Side-chain recognition between a nanobody and a DUF3224 protein

The starting design is a nanobody that lays all three complementarity-determining regions (CDRs) against the strands and adjoining loops of its target, a DUF3224 domain-containing protein from Tessaracoccus. All structures and effects on binding described here are computed predictions, not laboratory measurements.

Target sequence: MSIRGTFEIEITPGDALLSGTGRFDFTKVWEGDILGASKGVMISAGDPASGTAGYVCMEAFEGEIGGKKGTLAFQQLGTMDHGNQGLRYIVVPGSGTGDLEGTIGVLNLTVDEDAGTHSVVLELSSNR

Starting nanobody: DVQLVESGGGLVQAGGSLRLSCAASGFTSSTYYEYWGRQAPGKGREWVSGILLIARLKAYASSVKGRFTISRDNAKNTLYLQMNNLKPEDTALYYCVKVGPDYDGGIPTSKTIEYWGQGTQVTVSS

Structure prediction before any mutation:
Amino acid sequence: MSIRGTFEIEITPGDALLSGTGRFDFTKVWEGDILGASKGVMISAGDPASGTAGYVCMEAFEGEIGGKKGTLAFQQLGTMDHGNQGLRYIVVPGSGTGDLEGTIGVLNLTVDEDAGTHSVVLELSSNR
Amino acid sequence: DVQLVESGGGLVQAGGSLRLSCAASGFTSSTYYEYWGRQAPGKGREWVSGILLIARLKAYASSVKGRFTISRDNAKNTLYLQMNNLKPEDTALYYCVKVGPDYDGGIPTSKTIEYWGQGTQVTVSS
Repeated sequence: MSIRGTFEIEITPGDALLSGTGRFDFTKVWEGDILGASKGVMISAGDPASGTAGYVCMEAFEGEIGGKKGTLAFQQLGTMDHGNQGLRYIVVPGSGTGDLEGTIGVLNLTVDEDAGTHSVVLELSSNR
Repeated sequence: DVQLVESGGGLVQAGGSLRLSCAASGFTSSTYYEYWGRQAPGKGREWVSGILLIARLKAYASSVKGRFTISRDNAKNTLYLQMNNLKPEDTALYYCVKVGPDYDGGIPTSKTIEYWGQGTQVTVSS
């Protein structure tokens, strides 16, 4: 089952807790089948200009997904290795509340750099 | 020494376009996040658009989305803001900010450091 949304994001740098890392706080406003707001924290390391870096995120969403109301957490693991990017962006299992209880899935993010559009397809899955 | 210098501002009629540049020198390591802010007369600072380099993610304030485009030339270490369909309410001092690792004696600390440019004035006449 596919759920589609777009988001606008604002990013605020913060003080890292760990030497050699960066910290960034963010907020998102979601539109589409994913409708609501989220906020989160990124912790990063490495040198993105040289093409080798990485990050993790934890993100708390509140709103509606496919008409179901509640809260949900998302997590990201981003990698960049010699310019090759990878991203795992998933629903944190067991994080759902309200009508979102039991929600599991993968978020597939596409960025249109020319339009500045952040599009997500949430691929819902069975609880496992 | 790290130095950020903005250019490309000026006076333009409503509906016009400008391209801002933020040239940087003296950086010995990468930045994590680079953004444009603006400050209109008598107003507080407003975040306009940013690039989170680690995620190659571009973000825009709702007031400028579809009209402004942020980009970066990695070889020149230069941040750009293409501003189209300018409105009088876009009148402001535009400044760039680059956020990167903080070092003490060549060893990264648990902090990040922000480098700020002085800004370039954009004035949009009606």

Numbering runs sequentially along each chain, following no antibody scheme. The binder's Y32 and Y33 in CDR1 and L52 in CDR2 gather around target F24, while its I54 covers a patch that includes target M42, P48 and Y55. CDR3 hydrogen bonds to the backbone of a target loop at G14, A16 and G20. Each step modifies the reference, the best design so far, which is initially this one.

The CDR1 substitution S30T is predicted to leave binding about the same and is not kept. Threonine still touches target D47 but loses serine's hydrogen bond to it, suggesting that this bond contributes little.

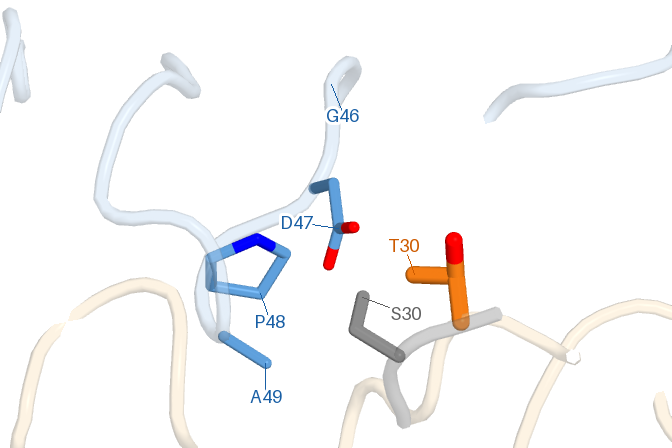
S30T is shown beside target D47 and P48, with the old side chain gray, the new one orange and target residues blue. Each close-up shows one of several predicted models, with close polar atoms joined by dashes; the text follows the consensus of the predictions, so the two can differ.

Y32I+G100V also makes no appreciable difference to predicted binding, so the reference stands. Isoleucine keeps tyrosine's contact with target F24 while giving up G22, so an aromatic ring appears dispensable here. Binder position 100, in CDR3, has no stable contact before or after.

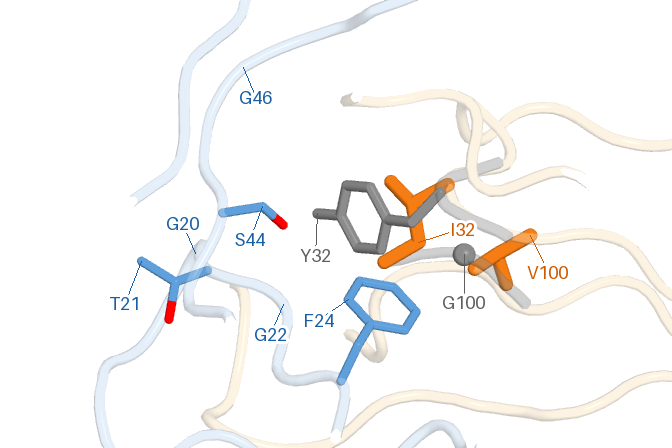
Y32I+G100V is shown with target G22, F24 and S44.

A55V+P108L is predicted to diminish binding and is dropped. In CDR2, valine rests on target Y55 as alanine does. In CDR3, leucine trades proline's packing against target G20 for a backbone hydrogen bond to S19. Lost proline rigidity or added bulk at position 55 could be responsible.

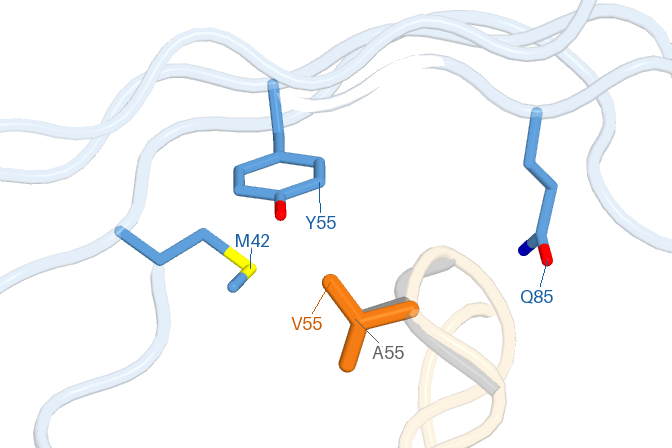
A55V is shown with target M42, Y55 and Q85.

With Y32I+R56G, predicted binding holds level and the reference stays. Isoleucine touches target F24 and P48. In CDR2, glycine gives up arginine's packing against target M80 and Q85 and its hydrogen bond to Q85, leaving only glancing contacts. The long arginine side chain seems to bring little net benefit.

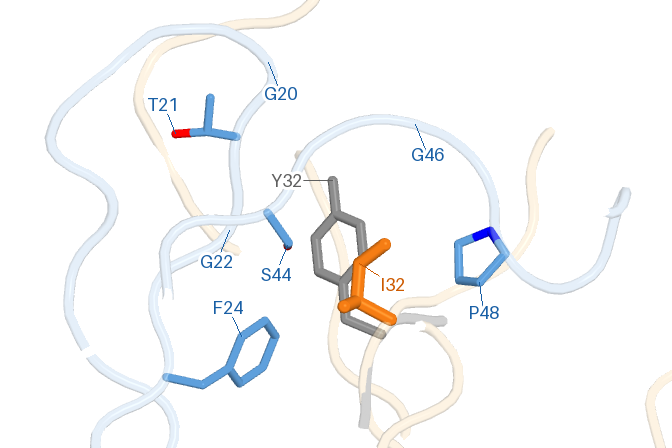
Y32I is shown with target G22, F24 and P48.

The CDR2 pair L52P+K58T is predicted to diminish binding and is discarded. In the reference, leucine lies against target I11, F24 and M42, and the lysine backbone bonds to target H118. The variant cannot be placed reliably, so its contacts offer no explanation, although proline may distort the CDR2 backbone.

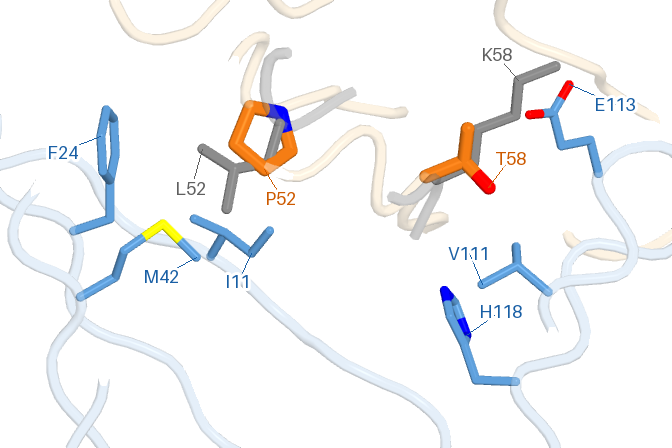
L52P+K58T is shown with target I11, F24, M42 and H118.

R56Y+A59S has little effect on predicted binding and is not adopted. Tyrosine preserves arginine's packing against target M80 and Q85 without the hydrogen bond, and serine, also in CDR2, touches target I9 just as alanine does.

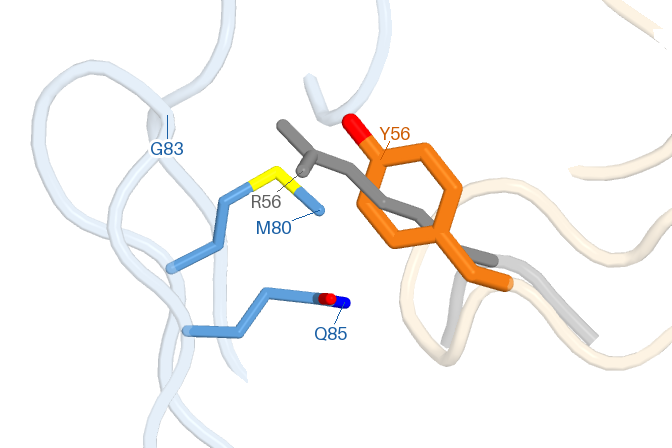
R56Y is shown with target M80, G83 and Q85.

Predicted binding is again about unchanged by Y32E+T112N, which is set aside. Glutamate loses target G22 but stays against F24 and accepts a hydrogen bond from S44, perhaps offsetting the lost ring. In CDR3, asparagine reproduces threonine's bond to the backbone of target G14.

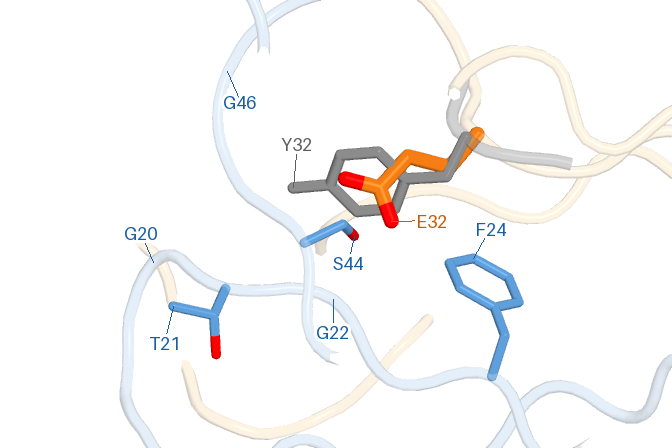
Y32E is shown with target G22, F24 and S44.

L52F+R56S is neutral for predicted binding, leaving the reference in place. Phenylalanine retains target F24 and M42 but not I11, so this hydrophobic patch appears to tolerate a larger group. Serine keeps a hydrogen bond to target Q85 without arginine's packing.

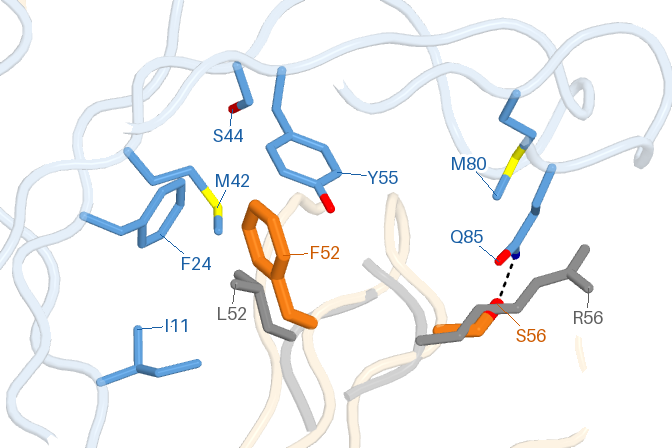
L52F+R56S is shown with target F24, M42, M80 and Q85.

On its own, L52G is predicted to diminish binding sharply and is rejected. Glycine removes the side chain that meets target I11, F24 and M42, and no dependable binding arrangement emerges. Lost hydrophobic contact, greater backbone freedom or both are plausible causes.

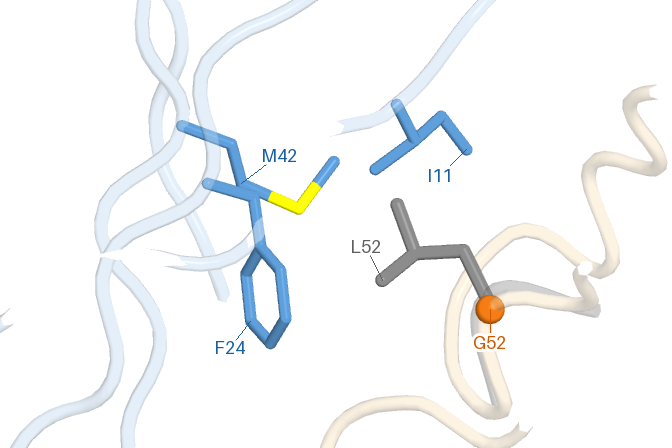
L52G is shown with target I11, F24 and M42.

I54V+A59V is predicted to boost binding and becomes the reference. The shorter V54 releases target M42 but retains S44, P48, A53, G54 and Y55, while V59 offers target I9 a larger nonpolar group. Target I11 gains contact with binder L57 and loses it with binder Y33. CDR2 may settle more comfortably overall, though neither substitution can be credited alone.

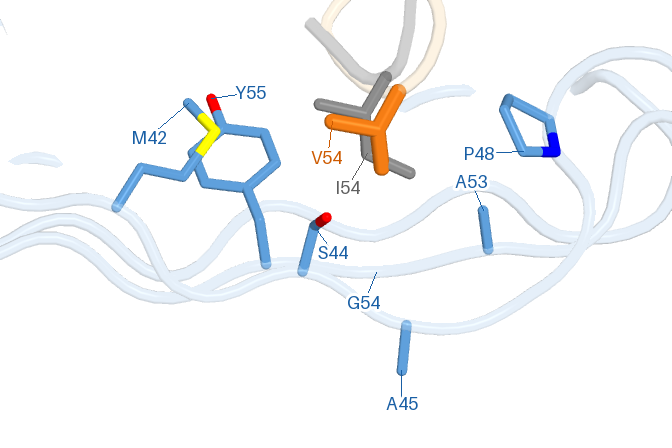
I54V is shown with target M42, S44, P48 and Y55.

V54A+A55K is predicted to diminish binding and is not carried forward. Alanine keeps only target Y55 of valine's partners, and binder S30 loses its bond to target D47. Lysine adds contact with target M42 and a hydrogen bond to Q76. These gains may fail to repay the lost packing, or a charge may be costly beside this nonpolar surface.

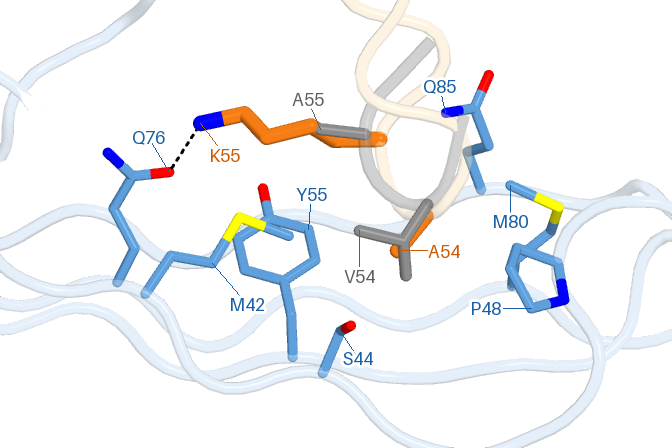
V54A+A55K is shown with target M42, P48, Y55 and Q76.

Together, L52A+T112I are predicted to boost binding, and both enter the reference. Alanine keeps only target F24 of leucine's partners. Where threonine merely grazes the target loop, isoleucine lies against G14 and makes a backbone hydrogen bond to D15, while binder S110 and K111 gain packing against target A16 and D15. A better-seated CDR3 may outweigh the smaller contact at position 52, where leucine's full bulk is evidently not essential.

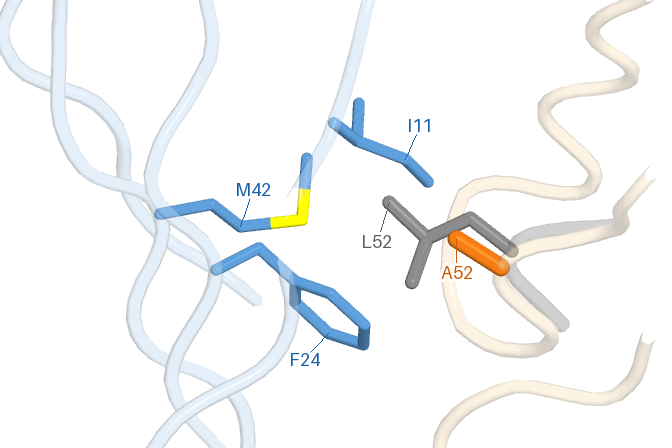
L52A is shown with target I11, F24 and M42.

The single substitution R56H is predicted to boost binding and is retained. Histidine keeps the hydrogen bond to target Q85 with less packing, and binder T109 regains a backbone bond to target G20. The local contacts do not explain the gain, and merely removing arginine seems insufficient, since glycine, tyrosine and serine brought no benefit in earlier pairs.

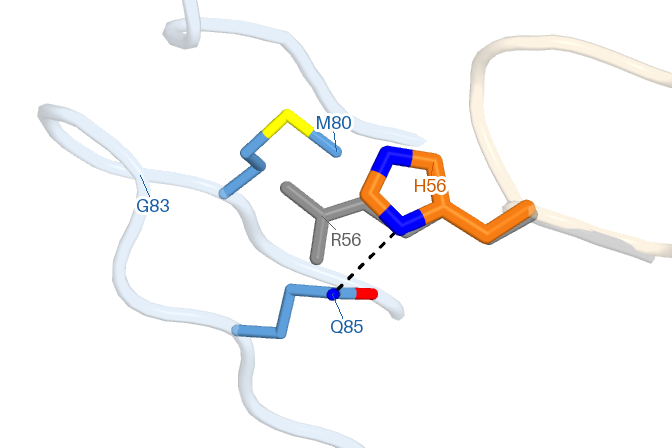
R56H is shown with target M80, G83 and Q85.

Y32R+H56R is predicted to diminish binding greatly, so the reference is unchanged. In that reference, binder Y32 touches target T21 and G22 and bonds to the T21 backbone. R32 loses T21 and lies against target G22 and F24, while binder P108 leaves target G20. Undoing the favorable histidine probably explains part of the loss, and the missing backbone bond may add to it.

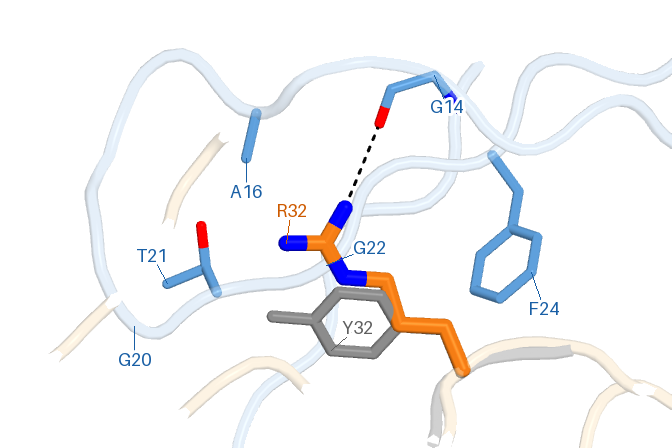
Y32R is shown with target G20, T21, G22 and F24.

Y32R+A52V is predicted to boost binding and becomes the reference. This time arginine preserves tyrosine's bond to the target T21 backbone and its contact with G22. Valine reaches target I11 as well as F24, restoring a contact that alanine lacks. The contrast with the previous step suggests that the effect of R32 depends on its surroundings, here V52 and H56, although valine could account for the gain itself.

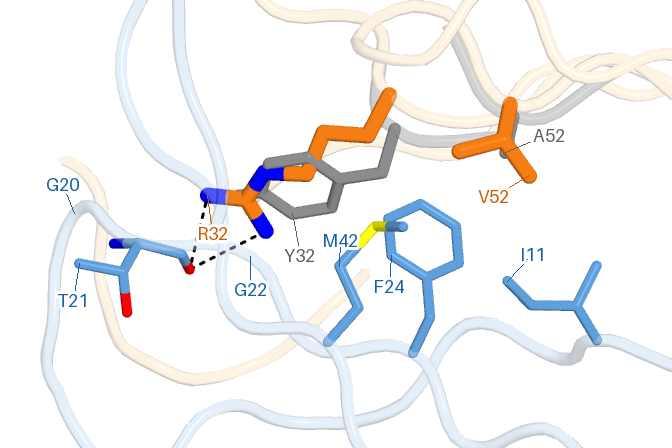
Y32R+A52V is shown with target I11, T21, G22 and F24.

This design is the best overall. It carries Y32R+L52V+I54V+R56H+A59V+T112I and is predicted to bind far better than the starting nanobody.

Final nanobody: DVQLVESGGGLVQAGGSLRLSCAASGFTSSTRYEYWGRQAPGKGREWVSGIVLVAHLKVYASSVKGRFTISRDNAKNTLYLQMNNLKPEDTALYYCVKVGPDYDGGIPTSKIIEYWGQGTQVTVSS

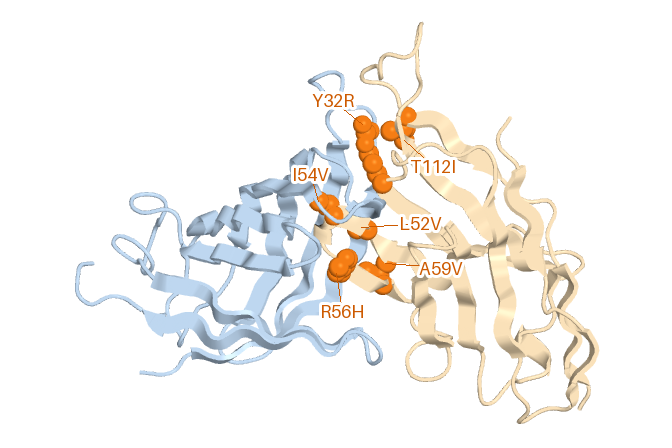
The whole final complex is shown with the target pale blue, the binder pale orange and side chains that differ from the start as orange spheres.

For this target, the predictions favor a compact hydrophobic CDR2: valine at binder position 52 against target I11 and F24, valine at 54 over target S44, P48 and Y55, and leucine at 57 against target I9 and I11. Binder Y33 adds an aromatic ring against target P13 and F24. Valine at 59 and isoleucine at 112, the latter lying along the target's P13 to D15 stretch, are favored as members of pairs.

Around this core, the predictions favor histidine at 56 bonding to target Q85, the only gain traced to a single substitution, and accept tyrosine or, in the right setting, arginine at 32 bonding to the target T21 backbone. Binder lysines 58, 65 and 111 form salt bridges with target E113, E8 and D15, respectively. The predictions argue against glycine at 52 and, on the evidence of paired changes, against proline there, alanine at 54 beside lysine at 55, valine at 55 with leucine at 108, and arginine at both 32 and 56.